User: The target is a DUF1540 domain-containing protein from Clostridia: MGSNLHCSATNCAFNQTGGCYASQIKVEGFDAVITPETYCDTFKDKDNFNMTNYHGDTSLTSTQNISCSANKCTYNSYGACNASHVDINFENSSCETFVAR

The starting minibinder is: SLADMEFFRKFRERYQSQLSNLQSAIARVEAEAAKNGTDAAEQIAILKKQELTLRATYEEVMRRRLERMAAQ

The predicted pose of the binder on its target:
Amino acid sequence: MGSNLHCSATNCAFNQTGGCYASQIKVEGFDAVITPETYCDTFKDKDNFNMTNYHGDTSLTSTQNISCSANKCTYNSYGACNASHVDINFENSSCETFVAR
Amino acid sequence: SLADMEFFRKFRERYQSQLSNLQSAIARVEAEAAKNGTDAAEQIAILKKQELTLRATYEEVMRRRLERMAAQ
Repeated sequence: MGSNLHCSATNCAFNQTGGCYASQIKVEGFDAVITPETYCDTFKDKDNFNMTNYHGDTSLTSTQNISCSANKCTYNSYGACNASHVDINFENSSCETFVAR
Repeated sequence: SLADMEFFRKFRERYQSQLSNLQSAIARVEAEAAKNGTDAAEQIAILKKQELTLRATYEEVMRRRLERMAAQ
């Protein structure tokens, strides 16, 4: 059974087959009103140099492990995410689930 | 506000870091291809498109945020 957090940023060191293996992620997006103003601050580009044994946590990250500063998102509950699922895109690790309230 | 200044600072730092990483990746792929005599044109084109997208996204976000602040 997979996690309710899916990430298309396959260039992230924590990404394995769309799952995230960071212990916790921080999504930044203060005052964001559109998805491109959000981004995963935990993102780590695995393709920019010689990164061979970089590993995050061994457990699959879920929406319960999201800390989010996008205070205008309808799913934001005091910095936590209460969405039933979250999709992070490839372009800039932005939250595609974001909906401005 | 202080929160707006922190957003701008963090977003700019991330942009600069990602841009630097993409530019370094392009240089590395070009050097490896030349050294090994291999064709990396498709891989380089993908990285350059990612760089253009990153620059465009950054400019759009900054423009929207500045306009929103000016309207307040």

Model: None of these binders has been made or assayed, so every structure and binding effect is a prediction.

User: Is the binder substitution R68Y harmful or helpful to the complex?

Model: Harmful, by prediction. Binder R68 forms salt bridges with target D31 and E37, hydrogen-bonds to the D31 backbone and rests against V33. The mutant cannot be placed reliably, so its contacts are unknown, but losing a positive charge beside two acids is a likely cause. The starting design remains the parent.

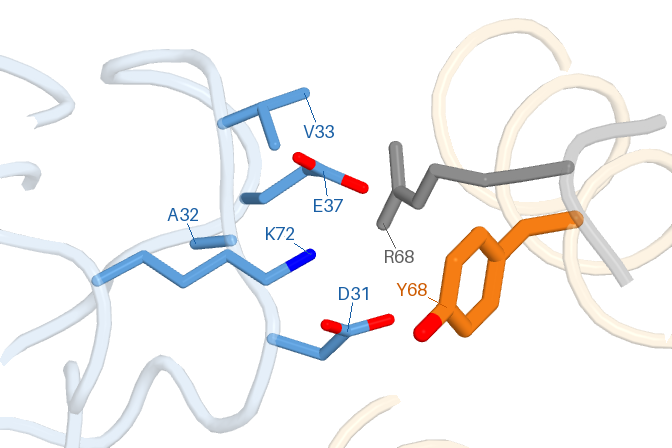
R68Y overlaid on the parent's pose near target D31, V33 and E37, with the old side chain gray, the new one orange and target residues blue. Here and below, any dashes link polar atoms that lie close in one sampled model; the text goes by what most predictions agree on, which may be fewer bonds.

User: Does R65K make the binder less sticky toward the target?

Model: Yes, it is predicted to be less sticky. On helix 2, binder R65 hydrogen-bonds to the backbone of target F30, touches D31 and pairs with E37. The lysine mutant has no dependable pose, suggesting that arginine's broad, bond-donating tip matters beyond its charge. R65 stays.

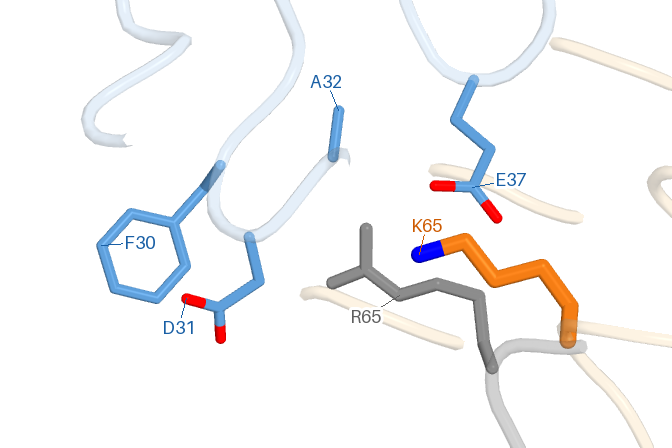
R65K beside target F30, D31 and E37.

User: Does R14H leave the target bound more firmly than the parent does?

Model: Yes, far more firmly in the model. On helix 1, histidine preserves arginine's packing against target Y39 and F43 and its hydrogen bond to S93, but bonds to the backbone of N92 instead of C40. Binder F11, Q18 and L54 gain contacts with target E37, F43 and N92, respectively, although Q18 loses its bond to N92. The compact ring may let the surfaces fit more closely. This mutant becomes the parent.

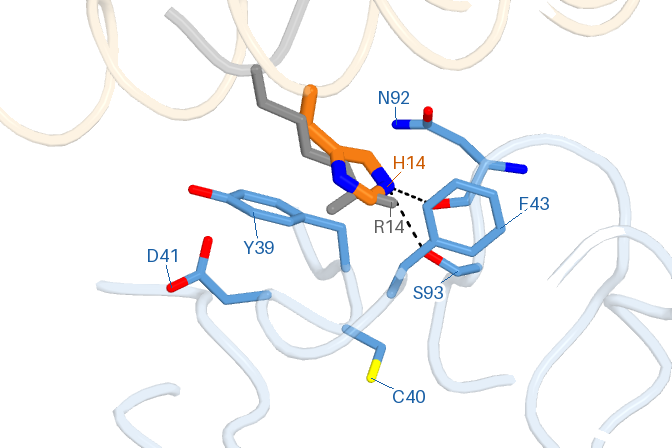
R14H among target Y39, C40, F43, N92 and S93.

User: Will the target be bound less tightly after K10A and R65K together?

Model: Yes, predicted binding is far weaker. Binder K10 forms a salt bridge with target E28, whereas alanine only grazes Y39. Binder K65 merely brushes target F30 and D31, without arginine's backbone bond or E37 salt bridge. Both losses may contribute, and the pair is dropped.

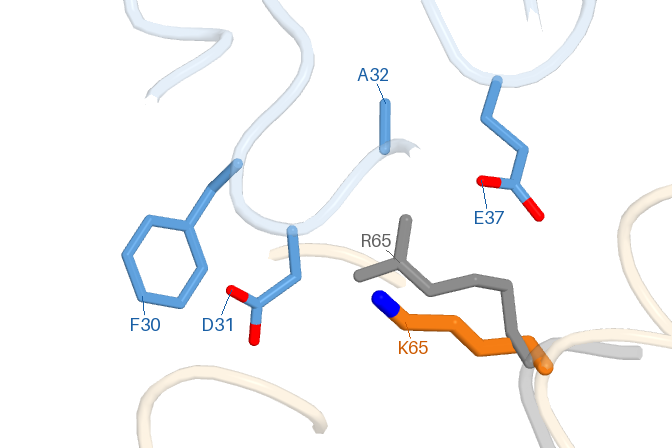
R65K near target F30, D31 and E37.

User: L54Y: keep or toss, binding-wise?

Model: Toss; computed binding worsens. On helix 2, leucine touches target N92, while tyrosine packs against and hydrogen-bonds to both E91 and N92. However, binder T57 loses its hold on target E91, and binder F11 leaves target E37. The larger ring may disturb more than it adds.

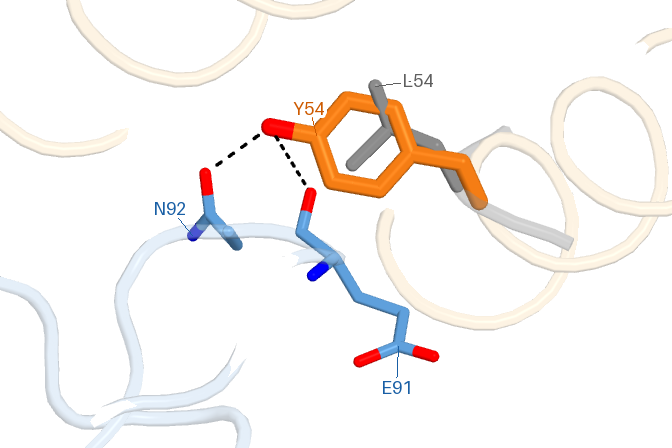
L54Y beside target E91 and N92.

User: Are L22F and Q50F together harmful or helpful?

Model: Neither; the prediction is roughly neutral. Both binder positions already touch target F90 and still do as phenylalanines. Binder F50 also reaches target E91, which binder T57 releases. The extra aromatic surface seems to offer no net benefit, so the parent stands.

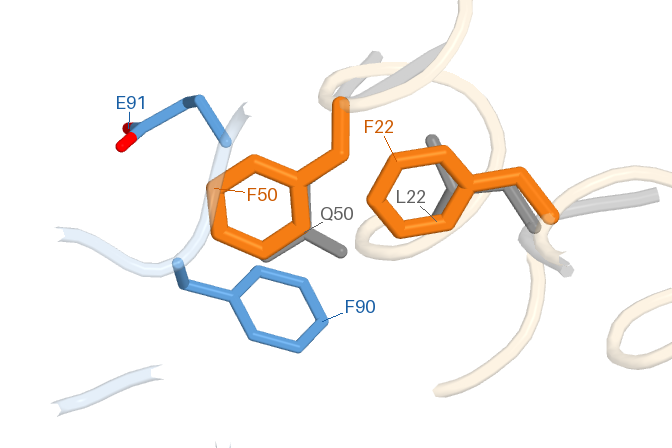
L22F and Q50F around target F90 and E91.

User: With S17Q, does the binder become less sticky?

Model: No, it is expected to be about equally sticky. Neither side chain at this helix 1 position makes a lasting target contact in these models, which fits the outcome. S17 is retained.

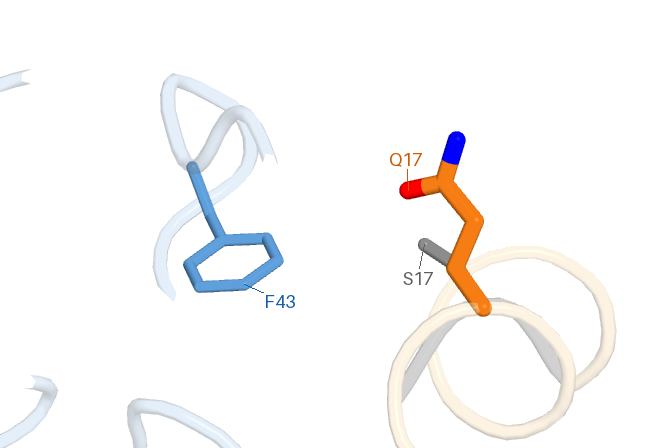
S17Q near target F43.

User: Is the target held more firmly with K10T?

Model: No, far less firmly, according to the prediction. Threonine on helix 1 hydrogen-bonds to target Y39 but gives up lysine's packing and salt bridge with E28. This single substitution suggests that the acidic patch favors a long, positive side chain, consistent with the earlier mutant containing K10A. K10 stays.

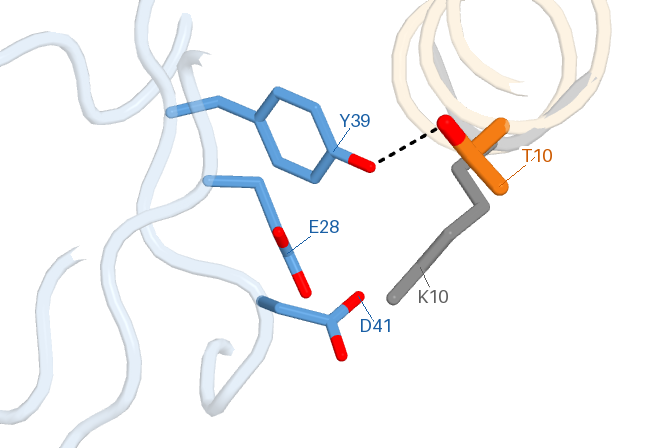
K10T with target E28, Y39 and D41.

User: Will the target be bound less tightly after F11R?

Model: No, more tightly in the model. On helix 1, phenylalanine lies against target E37 and Y39; arginine keeps the Y39 contact and hydrogen-bonds to the N92 backbone. The pose shifts, bringing binder F7 onto target Y39 and binder S17 onto target F43, while separating binder D4 from the like-charged target D31. Both the bond and the repositioning may help. F11R joins R14H in the parent.

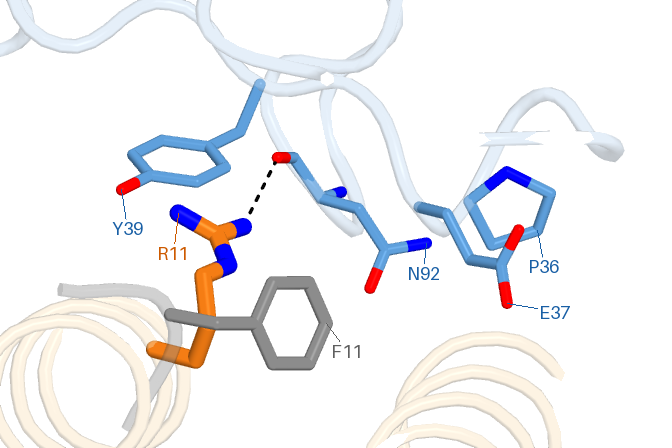
F11R among target P36, E37, Y39 and N92.

User: K48E: keep or toss?

Model: Either; predicted binding is essentially unaffected. This helix 2 position has no persistent target contact with either charge. Binder R11 switches its backbone partner from target N92 to P36, with no apparent benefit. The parent keeps K48.

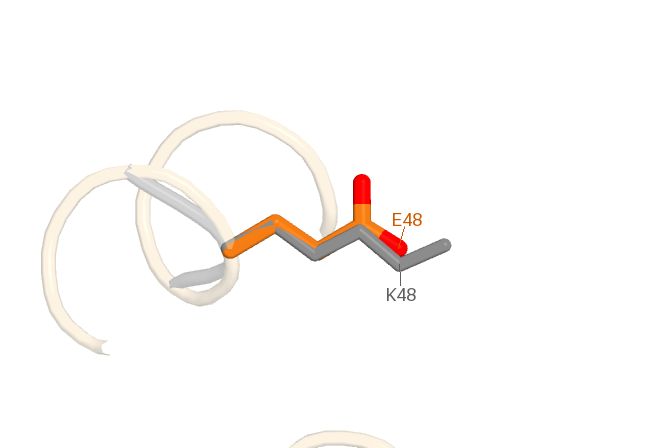
K48E, with no target residue close enough to draw.

User: Is combining N21S and A25D harmful or helpful?

Model: Helpful, the prediction says. On helix 1, serine touches target N11 and F90 just as asparagine does, and position 25 makes no stable contact before or after. Elsewhere, binder K10 gains a salt bridge with target E28, binder H14 meets target Y39, and binder R11 moves its bond from target N92 to P36. The local contacts do not explain the gain, and neither substitution can be credited alone. Both enter the parent.

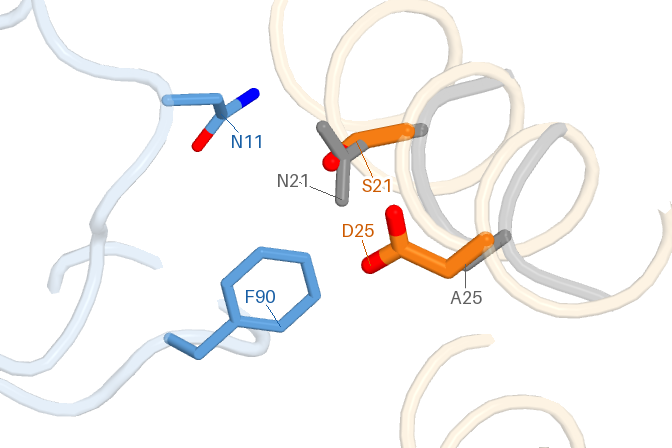
N21S and A25D with target N11 and F90.

User: Do R11Y and Q18R together make the binder less sticky?

Model: No, about equally sticky as modelled. Binder Y11 keeps the bond to target P36 and the Y39 contact, adding E37 and N92. Binder R18 preserves glutamine's hydrogen bonds to target N11 and the F90 backbone, but loses its packing against F90. Binder H14 also sheds some packing, so gains and losses may cancel. Neither substitution is adopted.

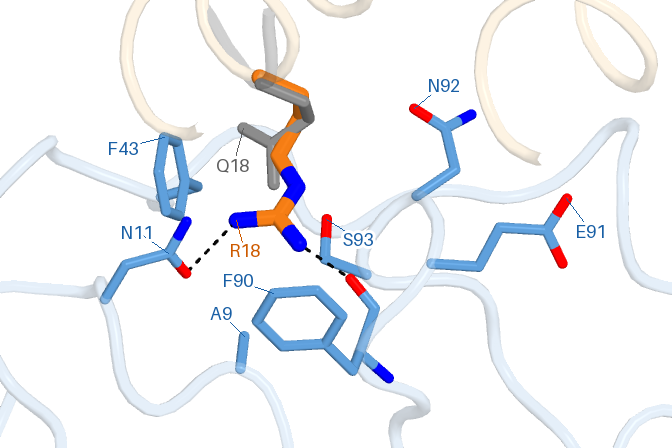
Q18R near target N11, F43 and F90, with the parent overlaid on the new pose.

User: Does Q18L leave the target bound more firmly?

Model: No, the computed hold is far weaker. Leucine on helix 1 touches target F43 and N92, but its side chain cannot make glutamine's hydrogen bonds to target N11 and the F90 backbone. Binder D25 also ends up near the like-charged target D47. Since the tolerated mutant containing R18 preserves both bonds, their loss is a plausible cause. Q18 stays.

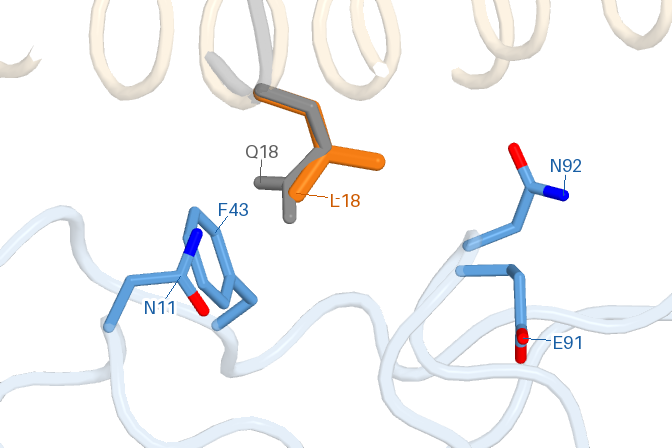
Q18L near target N11, F43 and N92, with the parent overlaid on the new pose.

User: Will the target be bound less tightly after R64V?

Model: Yes, less tightly, by prediction. Valine on helix 2 still meets target I34 but lacks arginine's packing and salt bridge with E37. Binder K10 also loses contacts with target E28 and D41. Hydrophobic contact alone appears insufficient here, and R64 is retained.

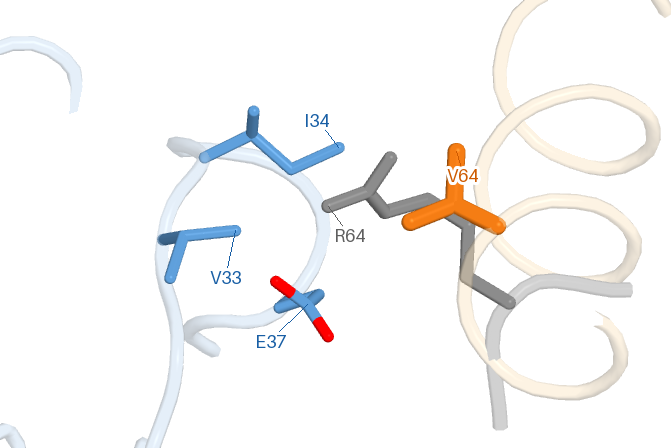
R64V beside target V33, I34 and E37.

User: R11S with S21Y: keep or toss?

Model: Toss; modelled binding worsens. Binder S11 has no consistent target contact, giving up arginine's hold on P36 and Y39. Binder Y21 still touches target N11 and F90 and adds a hydrogen bond to target T10. Shortening position 11 may cost more than that bond returns, though the two effects cannot be separated.

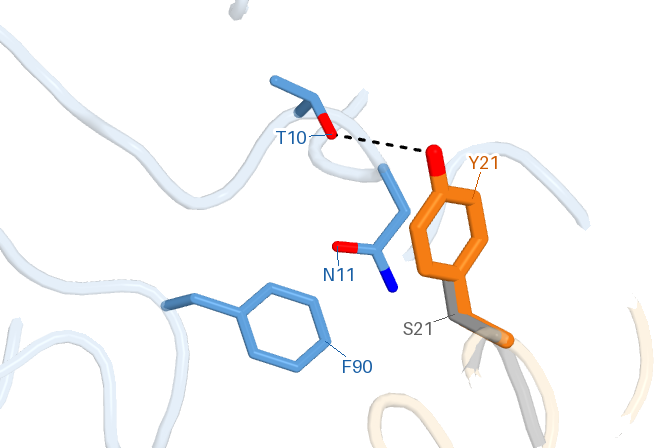
S21Y beside target T10, N11 and F90.

User: Is D4H harmful or helpful to the complex?

Model: Neither; it is predicted to be roughly neutral. In this pose, neither residue near the start of helix 1 engages the target steadily. Binder K10 loses its salt bridge to target E28 while binder F7 gains contact with target Y39, a reminder that one lost contact need not decide an outcome. D4 stays.

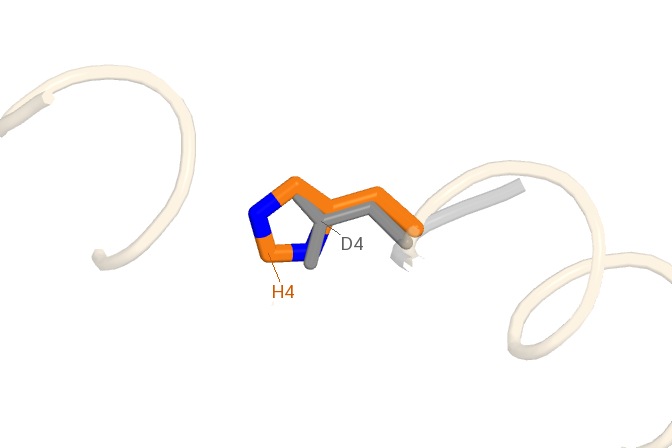
D4H, with no target residue close enough to draw.

User: With H14A, does the binder become less sticky?

Model: Yes, it is expected to be far less sticky. Binder H14 nestles among target Y39, F43, N92 and S93 and hydrogen-bonds to S93. The alanine mutant yields no trustworthy pose, but a methyl group probably leaves this site underfilled, and it cannot supply the bond. H14 is retained.

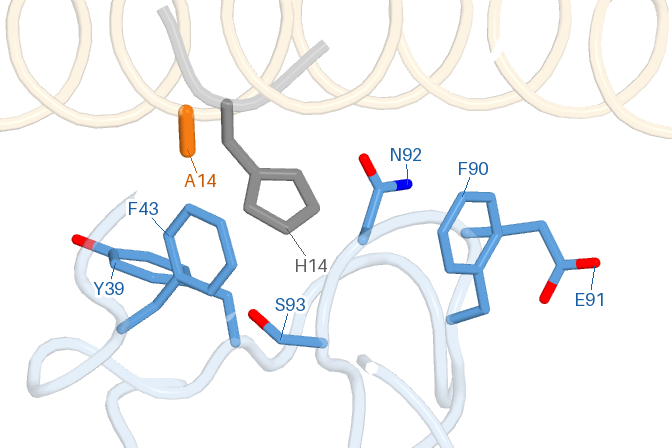
H14A with target Y39, F43, N92 and S93.

User: Which design is best overall, and what does this target want from a binder?

Model: The best carries F11R, R14H, N21S and A25D. It is predicted to bind far better than the starting design, with a confidently modelled interface.

Its sequence is: SLADMEFFRKRREHYQSQLSSLQSDIARVEAEAAKNGTDAAEQIAILKKQELTLRATYEEVMRRRLERMAAQ

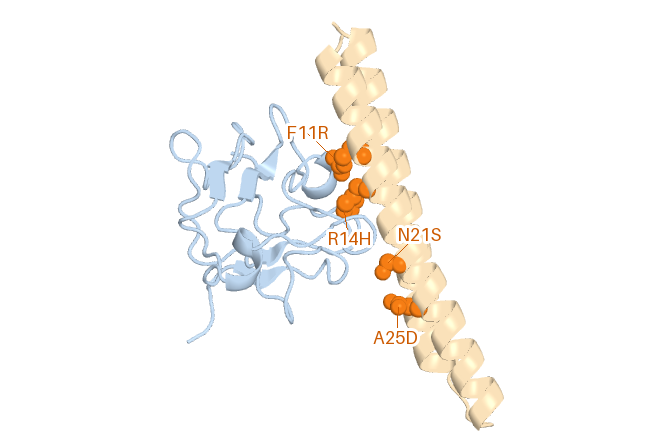
The final complex, with the target pale blue, the binder pale orange and side chains that differ from the start as orange spheres.

On binder helix 1, the predictions favor histidine at 14, between target Y39, F43, N92 and S93, over both the longer arginine and the smaller alanine. They favor lysine at 10, facing target E28 and D41, and a large hydrogen-bond donor at 11 that reaches target Y39 and the nearby backbone. Position 18 suits a long polar side chain that bonds to target N11 and the F90 backbone. Binder S21 and D25 are supported only as a pair.

On helix 2, they favor arginines at 64 and 68, both paired with target E37. Arginine also beats lysine at 65 in the starting design, although it is not among the final contacts. Binder Q50, T53, L54 and T57 line the target's loop from F90 to N92.

The predictions argue against shortening 10, putting alanine at 14 or leucine at 18, and removing the charge at 64 or 68. Added aromatic bulk beside the target's F90 loop brings no computed gain at 22 and 50 together, and tyrosine at 54 weakens predicted binding despite its extra contacts.